# Editing a nanobody against a Bacillales CPCC domain

The site on this target, a cysteine-rich CPCC domain-containing protein from Bacillales, posed a mixed chemical problem. Its strands and loops placed acidic side chains, which are costly to strip of water, among hydrophobic residues and a few basic ones. All structures and outcomes described here came from computation, and no affinity was measured.

Target sequence: MKYTCQCCGYKTLREGTRDSYDICKVCFWEDDLVQNEDPDFEGGANEVSLRQAQRNFKLFGVSEMIYKNNVVKPVVGGYAKDKNFNPL

Starting nanobody: QVQLVETGGGLVQPGGSLRLSCTASGFDFDNYRMHWVRQAPGKGLEWLSSIRPGNIGISYADSVKGRFTISRDNAKNTLYLQMNSLQPDDTAVYFCARMGYEYFPSKNDYWGQGTQVTVSS

The two are predicted to dock like this:
Amino acid sequence: MKYTCQCCGYKTLREGTRDSYDICKVCFWEDDLVQNEDPDFEGGANEVSLRQAQRNFKLFGVSEMIYKNNVVKPVVGGYAKDKNFNPL
Amino acid sequence: QVQLVETGGGLVQPGGSLRLSCTASGFDFDNYRMHWVRQAPGKGLEWLSSIRPGNIGISYADSVKGRFTISRDNAKNTLYLQMNSLQPDDTAVYFCARMGYEYFPSKNDYWGQGTQVTVSS
């Protein structure tokens, strides 16, 4: 079972969407309970907030530009987009 | 099942160096931040360093910054800690861990058995 990444909306996470700390291969967002529950919280597992990460993904395809070379395109990884995903 | 196995500990003289290894199995190693943590005799746990996949997002505790270097080889599912300029206060059991950023014990944390490092003349 794969779970939806809260940043990019692709089904990339293997161990859940709360405190698994799984790192999305599409956008490199690290699943962090605090940042998932407070989308404006900066400086958790991810330097940027979830809200900023979603904006970065829309513009640049990655949660933070420093990780642009550490991600894969969804089709290359075989990841499906969650059709019910609603960005912030 | 998640397994983490540390190796490379031992006895070393002050000023010496050691390289610790941690071999991971039972999970997709390349998806997780990894940590080194130590416990000196009679003391609590001390977080030392963490690293994200791709040898990026590296952080160190002030106590080891400049002396210790964390790295990983995702092809070998192995985490490393190069320890230089060791002093008696570095004597501890060293653990590798897959855990959260907040560094609180959790049921979602996974730890190795630890490897003993002893710095003594």

Residues are numbered sequentially along each chain, without an antibody numbering scheme. Each design was built on the running best, and its edits were carried forward only if the prediction improved. The starting nanobody could not be placed confidently on the target.

## R52W/G54T

In the binder's CDR2, Arg52 became tryptophan and Gly54 became threonine; neither original residue had known contacts. When these edits were made, predicted binding went down. The pose remained uncertain, and the effects of added bulk, lost charge and lost flexibility could not be separated.

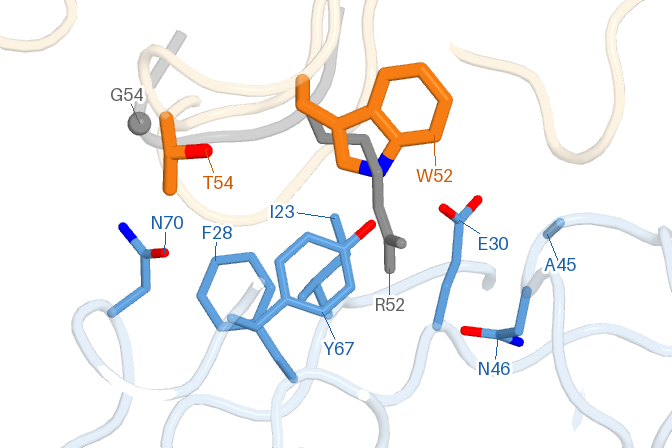
R52W/G54T is shown with target Ile23, Phe28, Glu30 and Tyr67, with old side chains gray, new ones orange and target residues blue. These views use one predicted model apiece and draw its polar contacts as dashes; some don't hold up in repeat predictions, and the text doesn't count them.

## R52W

This design changed only binder Arg52, whose partners were unknown, to tryptophan. The computed verdict was a loss. No reliable pose emerged, but the large neutral ring was unfavorable even without the edit at position 54.

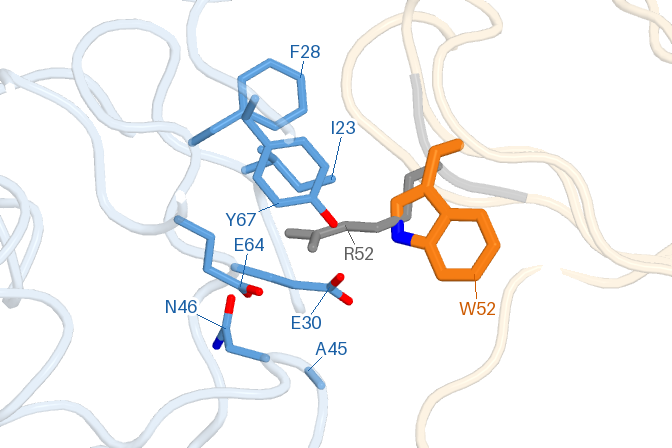
R52W appears with target Ile23, Phe28, Glu30 and Tyr67.

## R98A/G100M

The binder's CDR3 had no established contacts when Arg98 was shortened to alanine and Gly100 enlarged to methionine. With R98A/G100M, predicted affinity fell. Losing a positive charge may have hurt against an acidic site, though there was no trustworthy pose to support that idea.

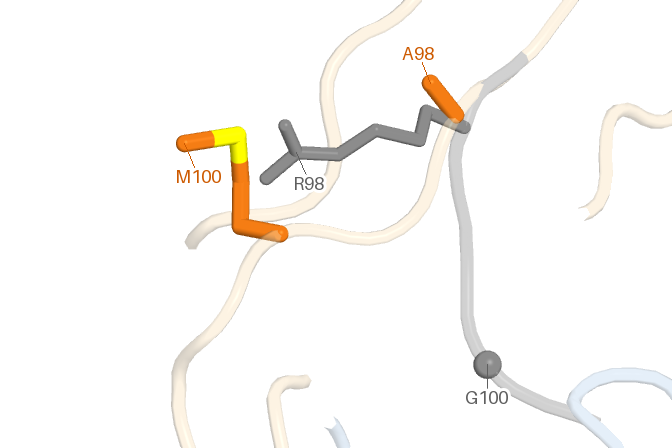
R98A/G100M is shown with the old binder laid onto the new pose and no target residue close enough to draw.

## P53E

Binder Pro53, a CDR2 residue without an assigned partner, became glutamate. Once this edit was made, modelled binding went down. Placement stayed uncertain; the edit may have loosened the loop or repelled the target's carboxylates.

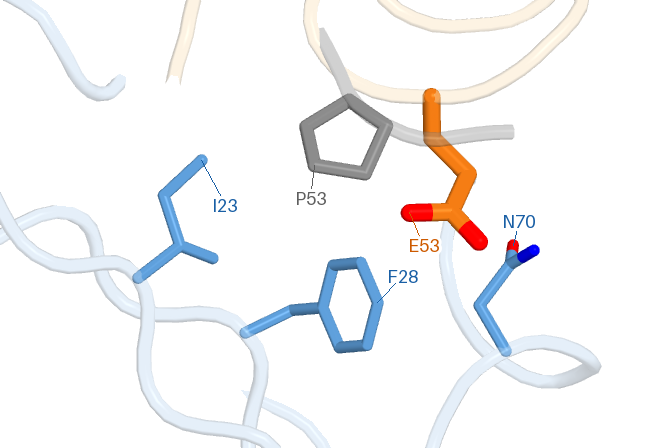
P53E is shown with target Ile23, Phe28 and Asn70.

## N31L

Leucine replaced the binder's polar Asn31 in CDR1, whose contacts were unresolved. The predicted verdict was a loss. The edit traded an amide for a hydrocarbon of similar size, but no dependable structure explained the result.

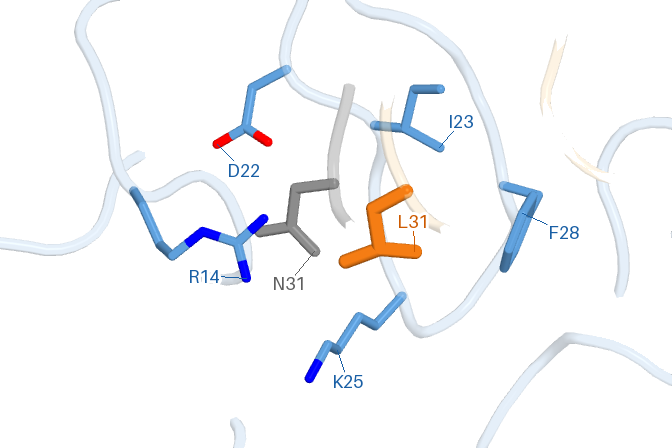
N31L appears with target Asp22, Ile23 and Lys25.

## Y101L

Binder Tyr101 in CDR3, also without defined contacts, became leucine. With Y101L, expected affinity fell. The ring or its hydroxyl may have mattered, although the complex remained too uncertain to say.

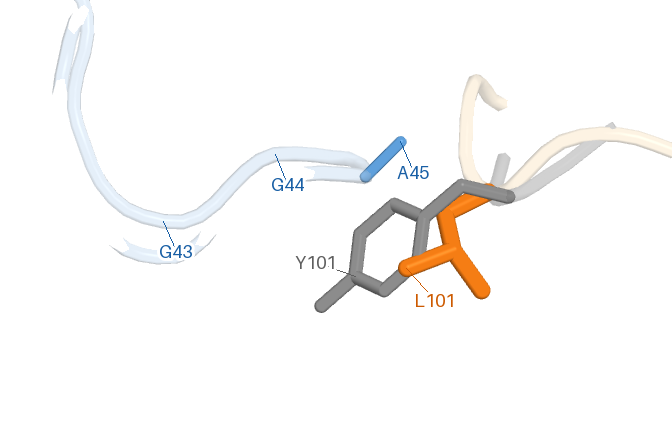
Y101L is shown with target Gly43, Gly44 and Ala45.

## D28N

The binder's Asp28 in CDR1, with no known partner, became its neutral counterpart, asparagine. When this edit was made, predicted binding went down. No contacts could be assigned, but the result suggested that removing negative charge was not automatically helpful against this acidic site.

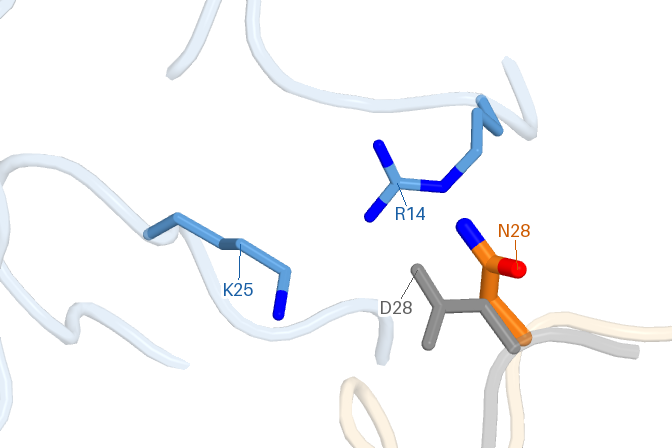
D28N appears with target Arg14 and Lys25.

## N31Q/R52Y

This design lengthened binder Asn31 to glutamine and exchanged Arg52 for tyrosine, both at positions with undetermined contacts. The modelled verdict was a loss. The nanobody still lacked a credible pose, and neither edit could be blamed individually.

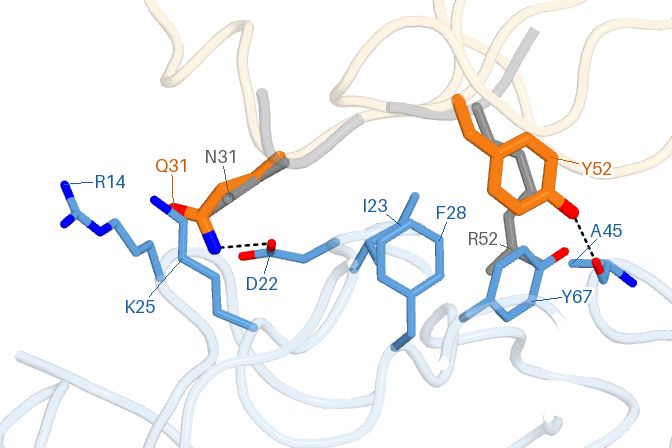
N31Q/R52Y is shown with target Ile23, Lys25, Phe28 and Tyr67.

## G100F

Phenylalanine replaced binder Gly100, whose place at the interface was unknown. With G100F, computed affinity fell. The pose stayed unresolved, though CDR3 may have needed the small size or backbone freedom of glycine.

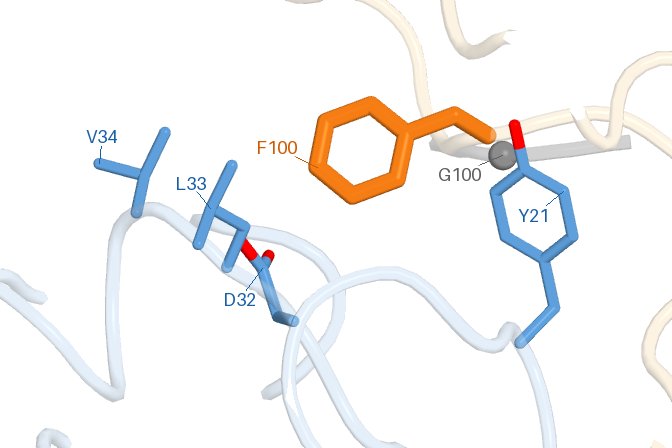
G100F appears with target Tyr21, Asp32, Leu33 and Val34.

## R52Y/R98L

Two binder arginines without established partners, Arg52 and Arg98, became tyrosine and leucine. After these edits, predicted binding went down. Removing two positive charges plausibly weakened attraction to the target, but no reliable contacts were available to check this.

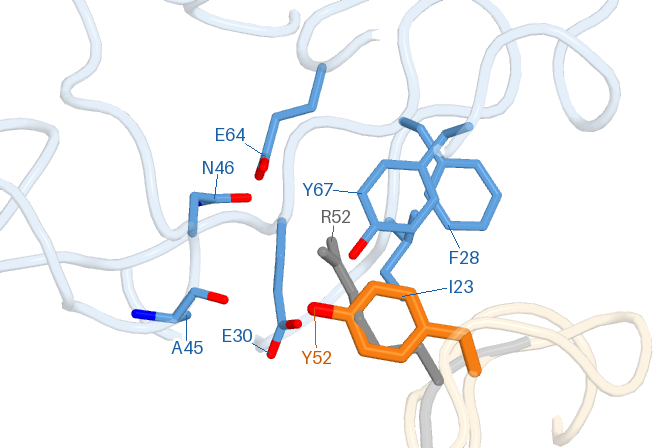
R52Y is shown with target Ile23, Phe28, Glu30 and Tyr67.

## Y32M/R52V

Binder Tyr32 in CDR1 became methionine and Arg52 became valine; what either had touched was unknown. The computed verdict was a loss. Both edits removed hydrogen-bonding groups, but the uncertain pose left the cause open.

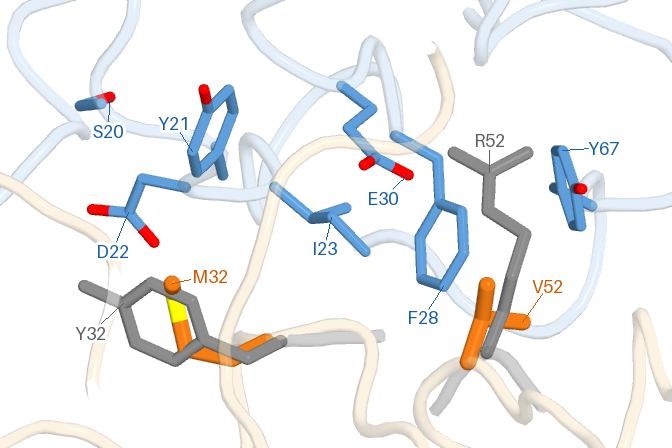
Y32M/R52V appears with target Tyr21, Asp22, Ile23 and Glu30.

## N108Y

Late in the binder's CDR3, Asn108, which had no assigned contact, became the larger tyrosine. With N108Y, predicted affinity fell. No dependable pose accounted for this, and the starting nanobody remained the running best.

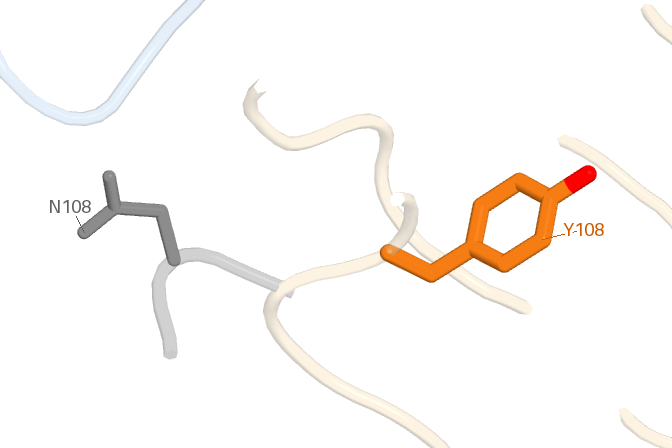
N108Y is shown with the old binder laid onto the new pose and no target residue near enough to draw.

## R52K

Lysine replaced binder Arg52, whose contacts were still undefined. When this edit was made, predicted binding went up, and the design became the running best.

The nanobody now took a confident pose. Its Lys52 lay against target Ile23 and Phe28, formed a salt bridge with Glu30, and hydrogen-bonded to Tyr67 and the Ala45 backbone. A slim hydrocarbon chain with a compact positive tip probably suited this mixed patch. Arginine carried a broader charged group, while tryptophan, tyrosine and valine offered no charge.

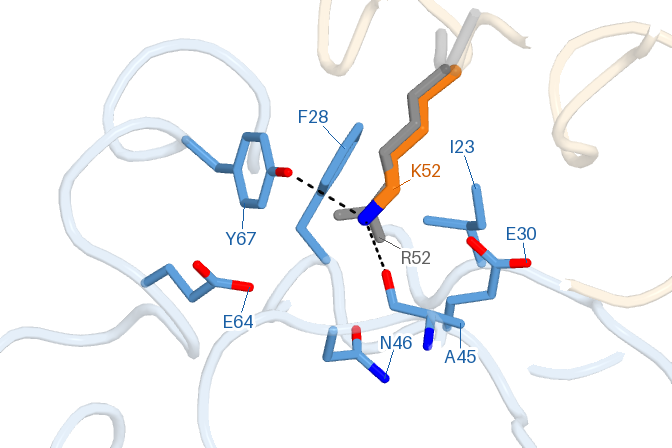
R52K appears with target Ile23, Phe28, Glu30, Ala45 and Tyr67.

## Y32H/I56V

Binder Tyr32 became histidine, and Ile56 in CDR2 became valine. The tyrosine had hydrogen-bonded to target Glu15 and rested against Glu15, Tyr21 and Asp22, while the isoleucine had touched Phe28, Tyr67 and Asn70. With Y32H/I56V, predicted affinity rose, and both edits were kept.

His32 retained the bond to target Glu15 and the packing with Asp22, and Val56 kept the same partners. Elsewhere, binder Tyr103 took over from Glu102 against target Val34, Glu102 no longer sat close to the like-charged target Asp32, and binder Asn108 lost its hydrogen bond to the target's Asp19 backbone. The smaller side chains may have allowed a shift that eased repulsion, but neither edit was tested alone.

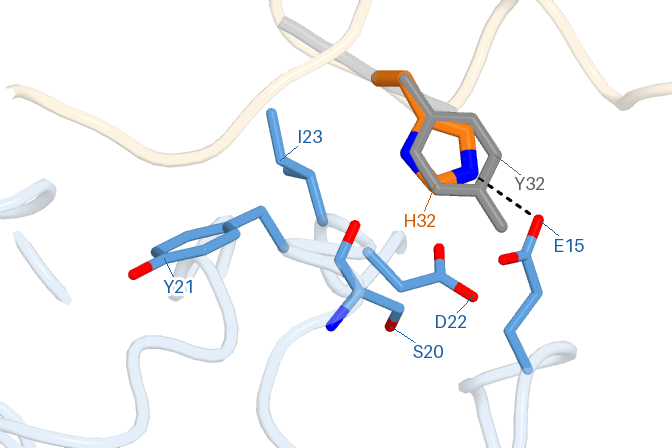
Y32H is shown with target Glu15, Tyr21 and Asp22.

## V56I/Y103D

This design returned binder Val56 to isoleucine and changed Tyr103 in CDR3 to aspartate. The valine had touched target Phe28, Tyr67 and Asn70; the tyrosine had hydrogen-bonded to Asp32 and leaned on Asp32 and Val34. The predicted verdict was a large loss, and both edits were dropped.

Ile56 kept the same neighbors, whereas Asp103 made no lasting contact. A carboxylate at a position that had faced target Asp32 seemed the likelier cause, although the isoleucine could have contributed.

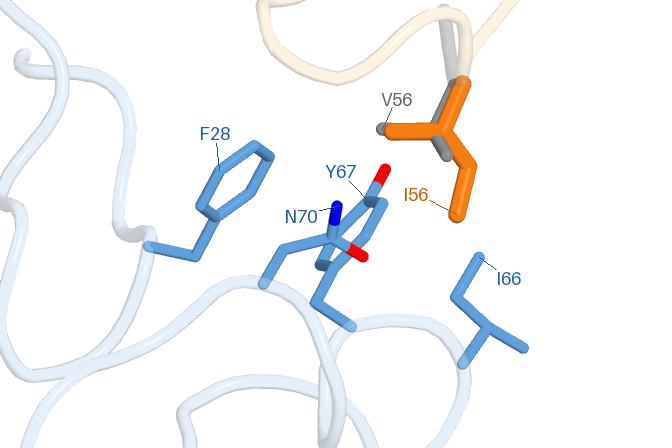
V56I appears with target Phe28, Ile66, Tyr67 and Asn70.

## N31S

Serine replaced binder Asn31, which had made a backbone-to-backbone hydrogen bond with target Ile23 and another hydrogen bond to Lys25. Once this edit was made, modelled binding went up, giving a new running best.

Ser31 kept only the backbone bond. Target Lys25 now formed a salt bridge with binder Asp28, and binder Asn108 regained its bond to the target's Asp19 backbone. The short serine may have left room for the charged pair to meet, which the larger leucine and glutamine tried earlier might not have done.

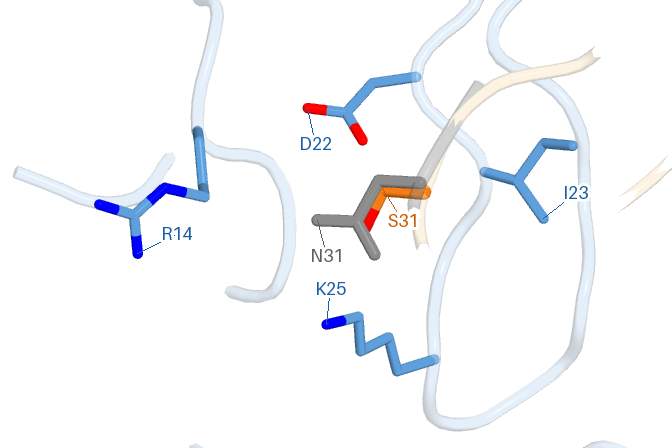
N31S is shown with target Arg14, Asp22, Ile23 and Lys25.

## S31Y/G100E

Binder Ser31, bonded through its backbone to target Ile23, became tyrosine, and binder Gly100, which only grazed target Tyr21, became glutamate. With S31Y/G100E, predicted affinity fell sharply, and the running best was unchanged.

The nanobody could no longer be placed with confidence. Crowding at either position, or extra negative charge, could have been responsible. Every design that enlarged binder Gly100 had fared worse, but this pair did not isolate its effect.

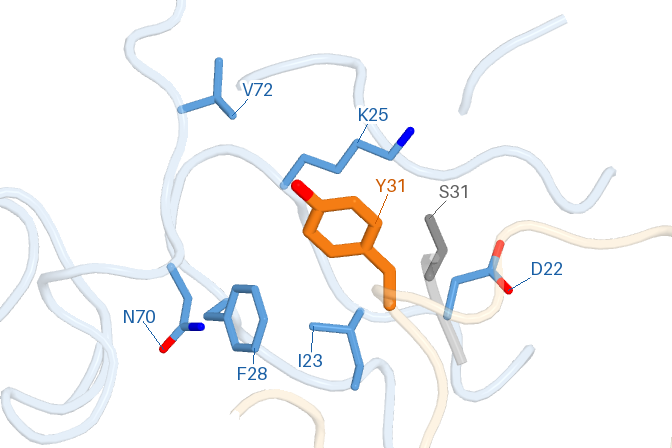
S31Y appears with target Asp22, Ile23, Lys25 and Phe28.

## E102P/Y103F

In the binder's CDR3, Glu102 became proline and Tyr103 became phenylalanine. The glutamate had lacked a persistent partner, while the tyrosine had hydrogen-bonded to target Asp32 and touched Asp32, Val34 and Phe41. The computed verdict was a gain, and both edits were kept.

Pro102 settled against target Gly44, and Phe103 had no stable contact. Binder Tyr101 gave up its packing with Gly44 and gained a backbone-to-backbone hydrogen bond with target Ala45. Binder Lys52 lost its bond to that alanine but gained packing against target Tyr67.

Removing an acid and stiffening the loop may have favored the backbone pairing, though neither edit could be credited alone. Because the Tyr103 contacts were expendable here, their loss alone may not have explained the result for V56I/Y103D.

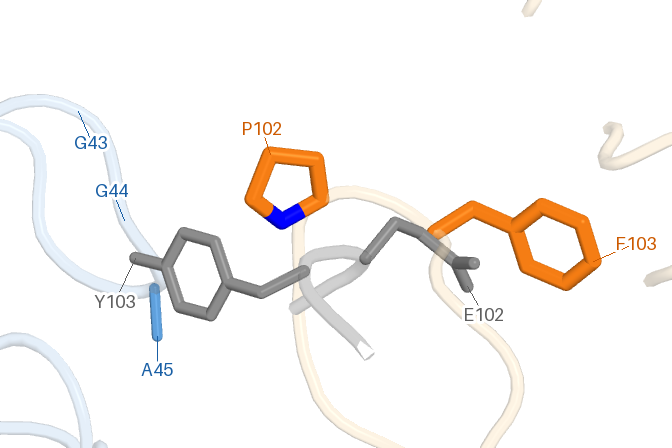
E102P/Y103F is shown with target Gly43, Gly44 and Ala45, with the old binder laid onto the new pose.

## N31S/Y32H/R52K/I56V/E102P/Y103F

These accumulated edits made up the best design overall, which had a confidently modelled interface and was predicted to bind far better than the start.

Final sequence: QVQLVETGGGLVQPGGSLRLSCTASGFDFDSHRMHWVRQAPGKGLEWLSSIKPGNVGISYADSVKGRFTISRDNAKNTLYLQMNSLQPDDTAVYFCARMGYPFFPSKNDYWGQGTQVTVSS

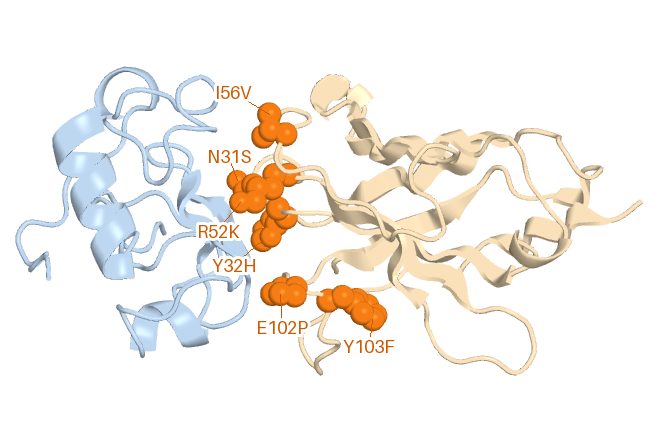
The whole final complex is shown with the target pale blue, the binder pale orange and the side chains that differ from the start as orange spheres.

The predictions favored lysine at binder position 52, with Pro53 and Val56 helping it cover target Ile23, Phe28 and Tyr67. They also favored locally matched charges: in the final model, binder Arg33 paired with target Glu30, binder Arg98 with target Glu15, and binder Asp28 with target Arg14 and Lys25.

In CDR1, the preferred binder had a small Ser31 bonded to the target's Ile23 backbone and a polar ring, His32, bonded to target Glu15. In CDR3, it kept Gly100, set Tyr101 and Pro102 against target Ala45 and Gly44, and used Asn108 to hydrogen-bond to target Asp19.

The predictions disfavored binders with neutral residues at 52, large side chains at 31 or 100, or the replacements tried for Asp28, Tyr101 and Asn108. Designs that lost Arg98 or added an acid at 53, 100 or 103 also fared worse, although of these changes only P53E was tested alone.